# Tuning a minibinder against a CHY-type domain

The binder covered a largely helical surface of a CHY-type domain-containing protein from Salimicrobium, where aromatic rings and a proline lay among polar and charged side chains.

Target sequence: MDIHGIRLDDKTRCRHYHNYEDVVAIKFYCCGEYYACIKCHEEMTEHEVEVWPSERQGESGIYCGNCRKEMAVEVYKEQTECPYCAHPFNAGCRFHFPYYFE

Starting binder, 78 residues: SKSRKRLLRRMKKMVQEIMKEMREQQQQQGQSEEQQEIMELLEEAYEILERGLKTDADLKPAMREAHDLLDEIAERYG

Structure prediction before any mutation:
Amino acid sequence: MDIHGIRLDDKTRCRHYHNYEDVVAIKFYCCGEYYACIKCHEEMTEHEVEVWPSERQGESGIYCGNCRKEMAVEVYKEQTECPYCAHPFNAGCRFHFPYYFE
Amino acid sequence: SKSRKRLLRRMKKMVQEIMKEMREQQQQQGQSEEQQEIMELLEEAYEILERGLKTDADLKPAMREAHDLLDEIAERYG
Repeated sequence: MDIHGIRLDDKTRCRHYHNYEDVVAIKFYCCGEYYACIKCHEEMTEHEVEVWPSERQGESGIYCGNCRKEMAVEVYKEQTECPYCAHPFNAGCRFHFPYYFE
Repeated sequence: SKSRKRLLRRMKKMVQEIMKEMREQQQQQGQSEEQQEIMELLEEAYEILERGLKTDADLKPAMREAHDLLDEIAERYG
């Protein structure tokens, strides 16, 4: 699985968000590729972001870098931790949802 | 651009929803100093987003300013 990011560590943390909890990578709807964050996508690509439409959020689009498992977008949006490994997600993730999802 | 306006509208909607949630919590439990600081940052973000949506100017500065404020809020909210 190819996860893209700038100065990516083995838990998919990038240089923009590198706290213990910052283990989530997002599949961008516009290209179908995983990036560690919106800033990584902006710096590494030239196309515009397209967000996940509401009706497609049952599809897999979130990757936990701690346990290396994928989950549906809608599952991720309801979690404070990974449902597989219990690694905490950043509590502030909801503030970034407008970049990725309708 | 059309795409940037849609992003600003989604950001503004999210900010409004969070501010509503915090006001309801304040009515039930009162307001801490930290909650006051977070509310001030949300209000600033709202003003930046509102102003950006009302102008024909380049939306990138408004997007960057709002993003930076939302990152600061996220640090405190966690």

All structures and binding effects here were computed rather than measured, and they may be mistaken.

At the start, the binder's first helix ran across target Arg94, Phe95, Pro98 and Tyr99. Its third helix also gathered around Phe95, while binder His67 and Asp71 made polar contacts with a patch formed by target Tyr17, Lys39, His96 and Tyr99. Each step mutated the best design so far, called the reference, and was judged against it.

## 1. Gln26 to Arg

The prediction for Gln26 to Arg was a neutral change. Neither side chain at this first-helix position settled against the target, and the starting design remained the reference.

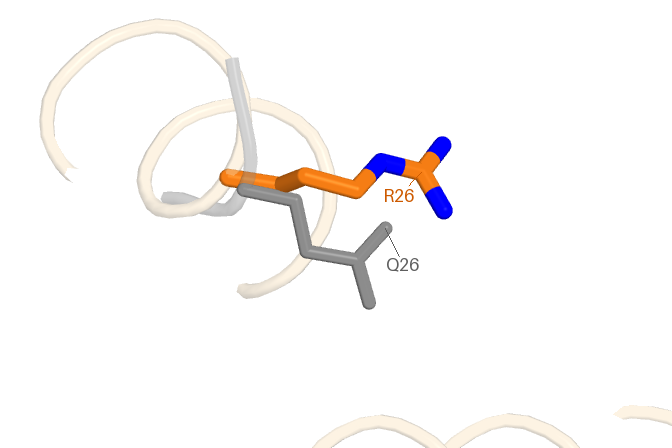
Gln26 to Arg, with the old side chain gray and the new one orange; target residues, blue in close-ups, are too distant to appear here. Dashes in these pictures mark polar contacts in a single prediction; the description keeps to bonds found in a majority of the models.

## 2. Arg10 to Leu and Asp71 to Glu

Modeling suggested that, with Arg10 changed to Leu and Asp71 to Glu, the binder lost affinity. Arg10 had touched target Val51, formed a salt bridge with Glu102 and hydrogen-bonded to the Pro98 backbone; leucine merely rested against Pro98 and Glu102. Binder Glu71 kept the hydrogen bonds to target Tyr17 and His96 but lost the salt bridge to Lys39. Either mutation could have been responsible, and neither was kept.

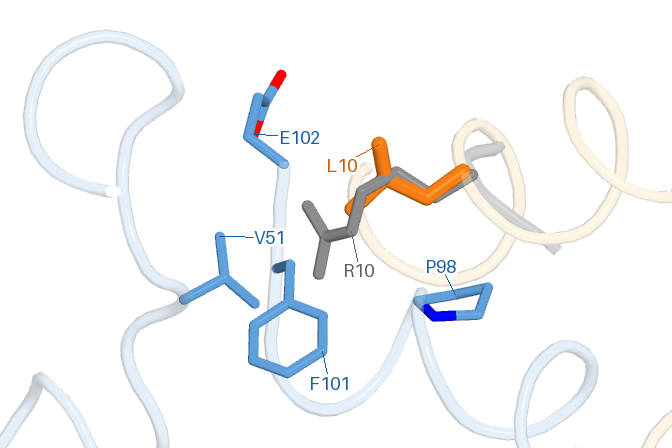
Arg10 to Leu, with target Val51, Pro98, Phe101 and Glu102.

## 3. Ser1 to Arg

The Ser1 to Arg variant was expected to lose affinity and was dropped. Serine at the binder's tip had made no lasting contact, and arginine only grazed target Glu48. Binder Ser3 even gained a hydrogen bond to that glutamate, so the contacts did not explain the loss.

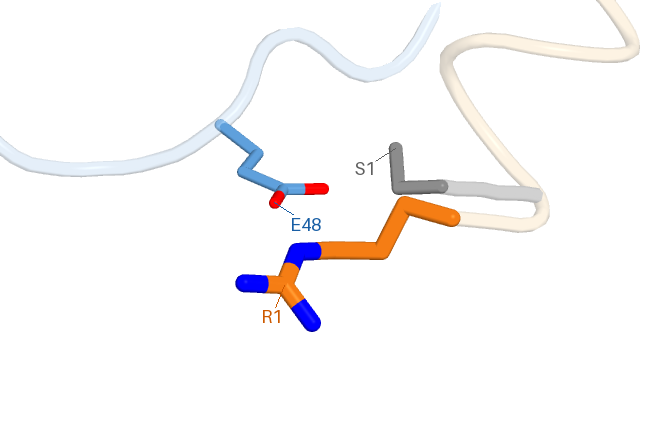
Ser1 to Arg, beside target Glu48.

## 4. Met11 to Tyr and Asp71 to Tyr

For Met11 to Tyr with Asp71 to Tyr, the computed result was a large setback. Met11 had leaned on target Pro98, and Asp71 had bonded into the polar patch. The variant could not be placed reliably and was discarded. A bulky ring may have fitted poorly where the small acid sat, though the mutations were not tested separately.

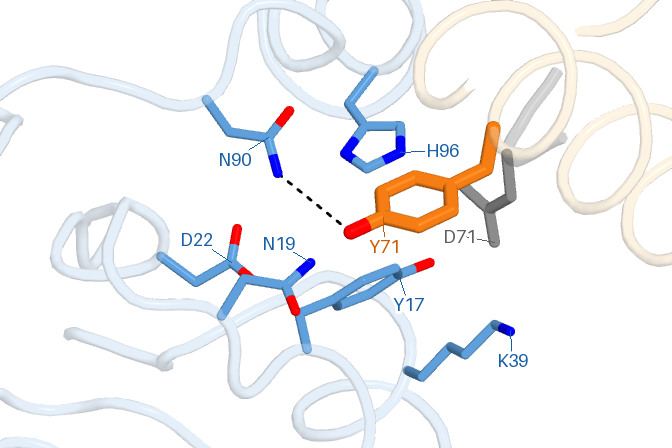
Asp71 to Tyr, with target residues including Tyr17, Lys39 and His96.

## 5. Ile18 to Trp

Modeling suggested that changing Ile18 to Trp cost the binder much of its affinity. Isoleucine had fitted against target Arg94 and Phe95 from the first helix, whereas tryptophan gave no trustworthy binding arrangement. Its large ring system probably lacked room, and isoleucine stayed.

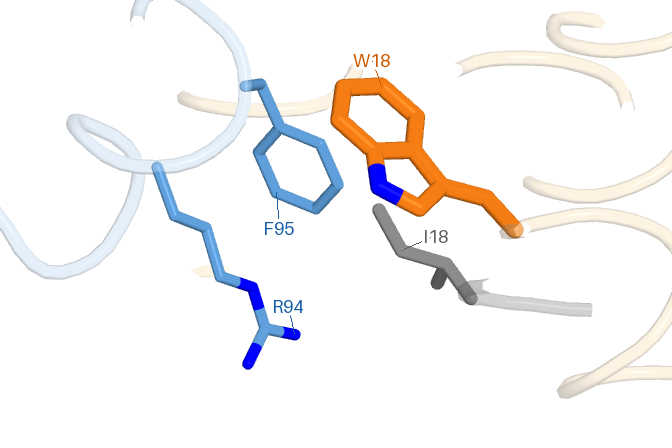
Ile18 to Trp, with target Arg94 and Phe95.

## 6. Glu21 to His and Tyr77 to Phe

The variant combining Glu21 to His and Tyr77 to Phe was predicted to bind more weakly. Histidine gave up the salt bridge from binder Glu21 to target Arg94, while Phe77 still met target Phe95. Binder Arg10 and Met11 also lost their packing against target Pro98. The missing charge was a plausible but unproven cause, and the reference stood.

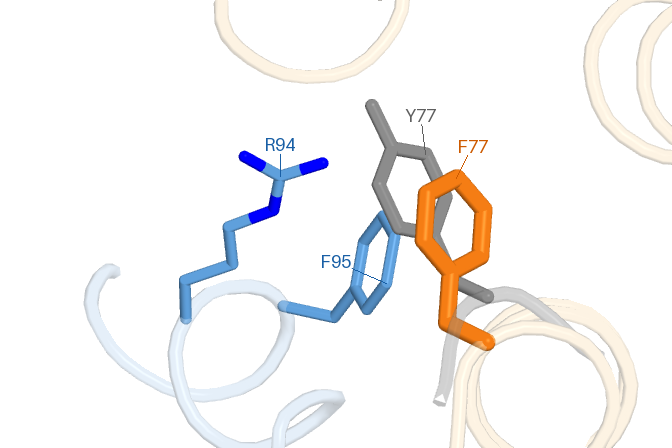
Tyr77 to Phe, with target Arg94 and Phe95.

## 7. Leu7 to Val

The modeled verdict on Leu7 to Val was a setback. Leucine had spanned target Pro98 and Tyr99, but the shorter valine reached only Tyr99. Although the binder's tip gained contacts, its Arg10 lost bonds to target Pro98 and Glu102. Leucine's reach seemed to help seat the first helix, and it was retained.

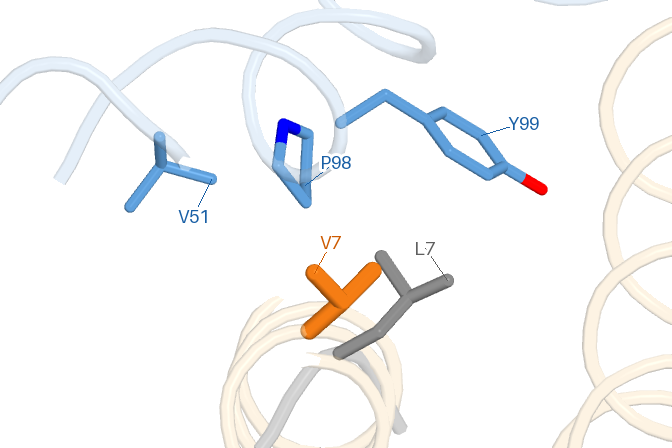
Leu7 to Val, with target Val51, Pro98 and Tyr99.

## 8. Ser3 to Gln and Asp71 to Thr

Modeling indicated that, upon mutation of Ser3 to Gln and Asp71 to Thr, affinity fell sharply. No dependable complex emerged, and both were dropped. Ser3 had only brushed target Glu48 and Val49, so suspicion fell on position 71, where neutral threonine might not reproduce aspartate's bonds. The paired change left this uncertain.

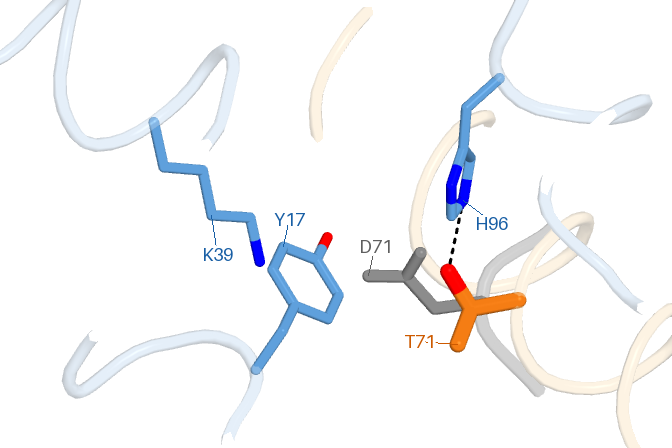
Asp71 to Thr, with target Tyr17, Lys39 and His96.

## 9. Met11 to Phe and Lys13 to Arg

The variant carrying Met11 to Phe and Lys13 to Arg was expected to gain affinity, and it became the reference. Where methionine had met target Pro98, phenylalanine lay against both Pro98 and Tyr99, although other first-helix residues lost some packing. Position 13 had no stable contact before or after. Aromatic rings pack well against proline and tyrosine, making Phe11 an attractive explanation, but its effect was not isolated.

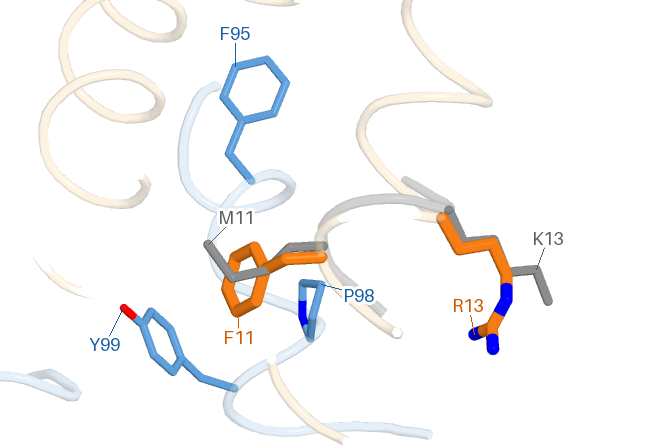
Met11 to Phe and Lys13 to Arg, with target Phe95, Pro98 and Tyr99.

## 10. Leu70 to Ala

The prediction for Leu70 to Ala was a severe setback. This third-helix leucine had only skimmed target Phe95 in the reference, yet without it the binder's placement became uncertain. It may have supported the helical bundle or filled space beneath the interface. The leucine stayed.

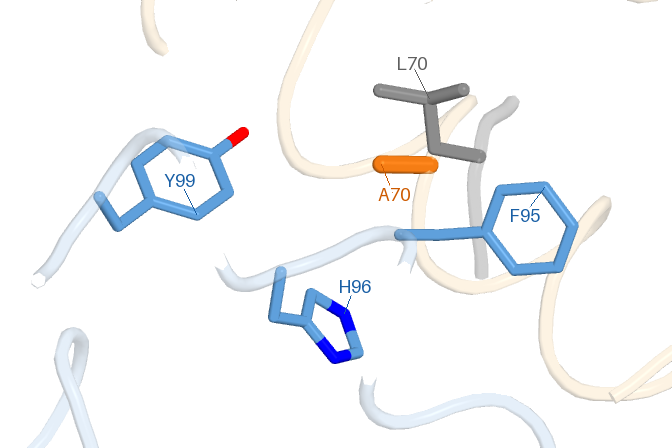
Leu70 to Ala, with target Phe95, His96 and Tyr99.

## 11. Gly78 to Gln

Modeling suggested that the binder gained affinity when Gly78 was changed to Gln. The terminal glycine had scarcely reached target Ala91, whereas glutamine hydrogen-bonded to target Asn90. That bond, or a steadier helix end without flexible glycine, might have helped. The mutation joined the reference.

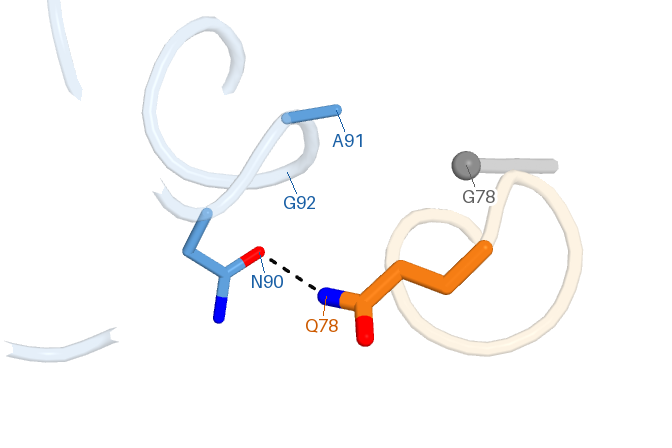
Gly78 to Gln, with target Asn90, Ala91 and Gly92.

## 12. Gln78 to Thr

The Gln78 to Thr variant was predicted to keep roughly the reference's affinity. Threonine lost the bond to target Asn90 and found no lasting replacement. This suggested that the preceding gain owed more to replacing glycine than to that particular bond. The reference kept Gln78.

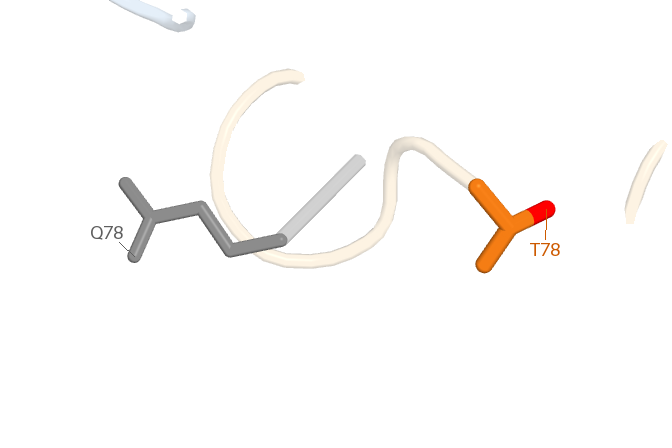
Gln78 to Thr, with the old binder overlaid on the new pose and no target residue near enough to draw.

## 13. Ile73 to Ala

For Ile73 to Ala, the computed result was an improvement, and it was carried forward. Alanine still touched target Phe95 from the third helix, while binder Ile18 and Glu21 regained their contacts with target Arg94, and binder Arg10 packed against target Glu102. The smaller side chain may have let the binder settle more comfortably around the Phe95 ring.

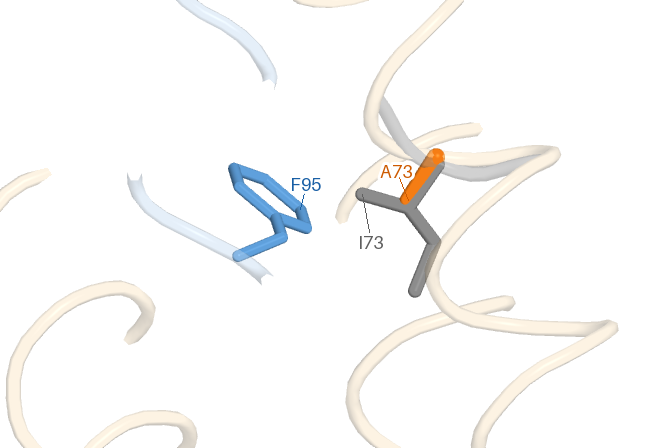
Ile73 to Ala, beside target Phe95.

## 14. His67 to Met

Modeling suggested that, with His67 changed to Met, the binder lost a great deal of affinity. Histidine had hydrogen-bonded to target Tyr17 and Tyr99 and rested against Lys39. Methionine lay against target Ile38 and Tyr99, with only a backbone hydrogen bond to the latter, and binder Met14 and Leu70 came away from target Phe95. Hydrophobic contact apparently could not replace the polar ring, and histidine stayed.

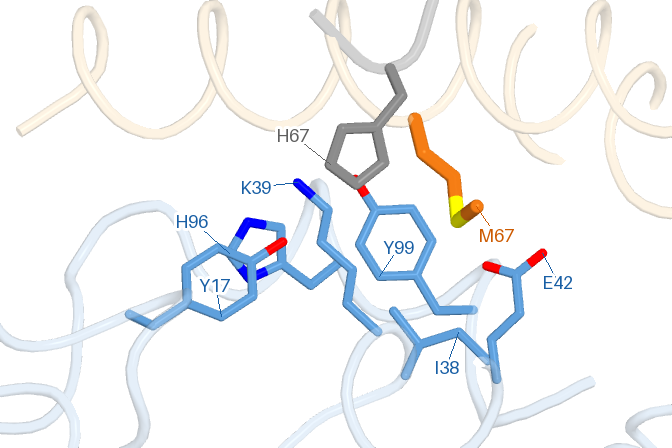
His67 to Met, with target residues including Tyr17, Ile38, Lys39 and Tyr99.

## 15. Ser3 to Arg and His67 to Met

The variant pairing Ser3 to Arg with His67 to Met was expected to bind far more weakly and was set aside. Arginine traded serine's hydrogen bond to target Glu48 for a glancing touch, and methionine again lost the bond to target Tyr17. Given step 14, the histidine's removal was probably sufficient explanation.

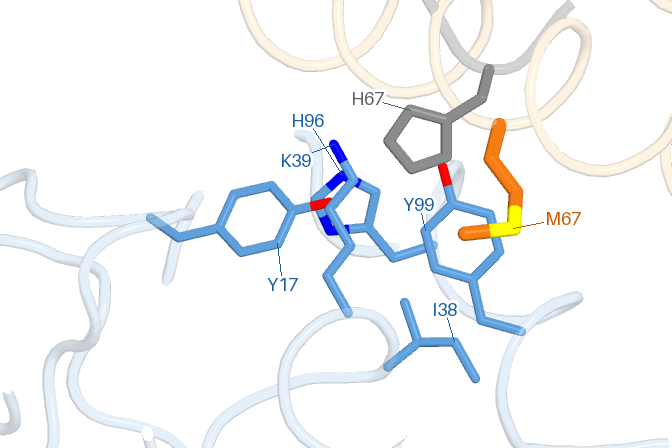
His67 to Met, with target Tyr17, Ile38, Lys39, His96 and Tyr99.

## 16. Ile18 to Leu

The modeled verdict on Ile18 to Leu was a large setback, leaving the reference unchanged. Leucine still met target Arg94 and Phe95 and added Pro98. Along the same helix, however, binder Leu7 left target Tyr99, binder Met14 left Phe95, and binder Arg10 lost its bond to the Pro98 backbone. Together with step 5, this suggested that isoleucine's shape mattered as well as its size.

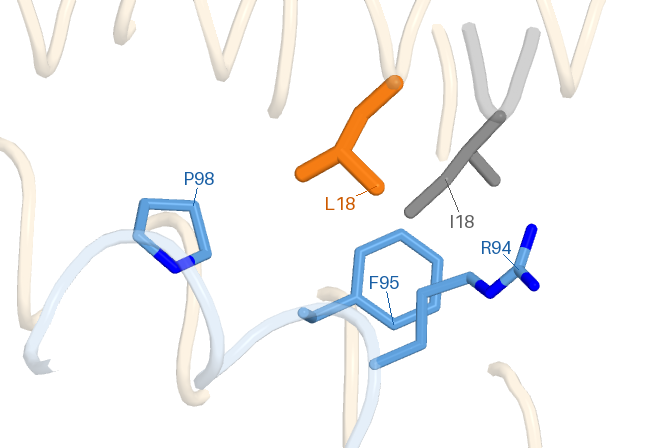
Ile18 to Leu, with target Arg94, Phe95 and Pro98.

## 17. Ala73 to Ser and Gln78 to Glu

Modeling indicated that changing Ala73 to Ser and Gln78 to Glu greatly reduced affinity. Serine still touched target Phe95, while glutamate exchanged the bond to target Asn90 for contact with Ala91. A hydroxyl in a hydrophobic spot or an added terminal charge could have been costly, but the two could not be separated. Neither was kept.

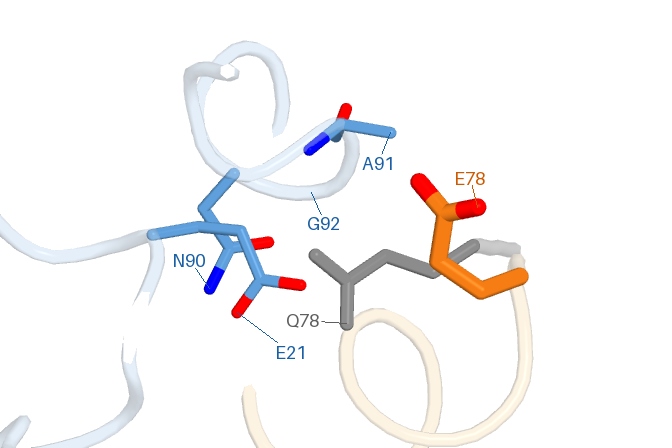
Gln78 to Glu, with the target's Glu21, Asn90, Ala91 and Gly92.

## 18. Phe11 to Gln and Leu70 to Ala

The variant with Phe11 to Gln and Leu70 to Ala was predicted to lose affinity heavily and was rejected. Phe11 had covered target Pro98 and Tyr99, and Leu70 had met target Phe95; without them, no reliable placement emerged. Because Leu70 to Ala had been very damaging alone, glutamine's share remained unknown.

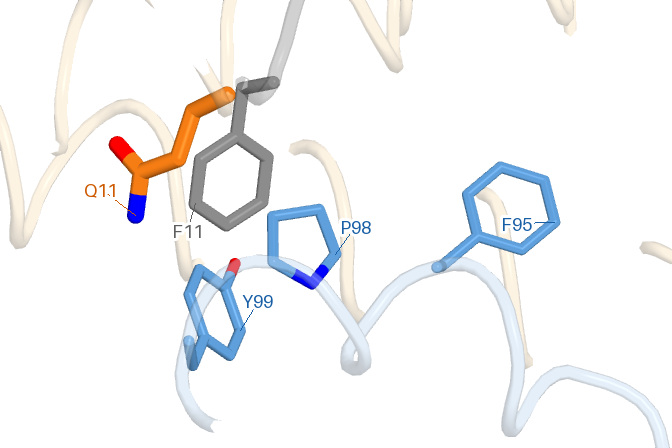
Phe11 to Gln, with target Phe95, Pro98 and Tyr99.

## The final design and what the target favored

The best design was the reference set in step 13, carrying Met11 to Phe, Lys13 to Arg, Ile73 to Ala and Gly78 to Gln. It was predicted to bind far better than the start, with a confidently modeled interface.

Final binder: SKSRKRLLRRFKRMVQEIMKEMREQQQQQGQSEEQQEIMELLEEAYEILERGLKTDADLKPAMREAHDLLDEAAERYQ

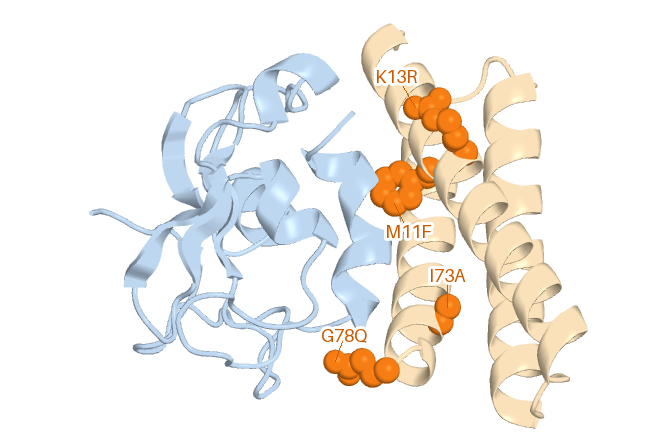
The final complex, with the target pale blue, the binder pale orange and side chains that differ from the start as orange spheres.

The predictions favored a closely fitted hydrophobic cradle for target Phe95, built from binder Met14, Ile18, Leu42, Leu70, Ala73, Ala74 and Tyr77. Fit was specific to each position: isoleucine at 18, leucine's bulk at 70 and a small alanine at 73. Over target Pro98 and Tyr99, they favored binder Leu7 and probably an aromatic Phe11.

Around this core, the preferred binder kept His67 and Asp71 hydrogen-bonded to the patch of target Tyr17, His96 and Tyr99. It also matched charges, with binder Glu21 facing target Arg94, and binder Arg10 and Arg13 beside target Glu102, where Arg13 formed a salt bridge in the final model. At binder position 78, glutamine or threonine was preferred to glycine.

The predictions argued against shortening binder Leu7 or Leu70, reshaping Ile18, replacing His67 with methionine or putting arginine at position 1. Replacing binder Asp71 also fared poorly each time, although always alongside another mutation.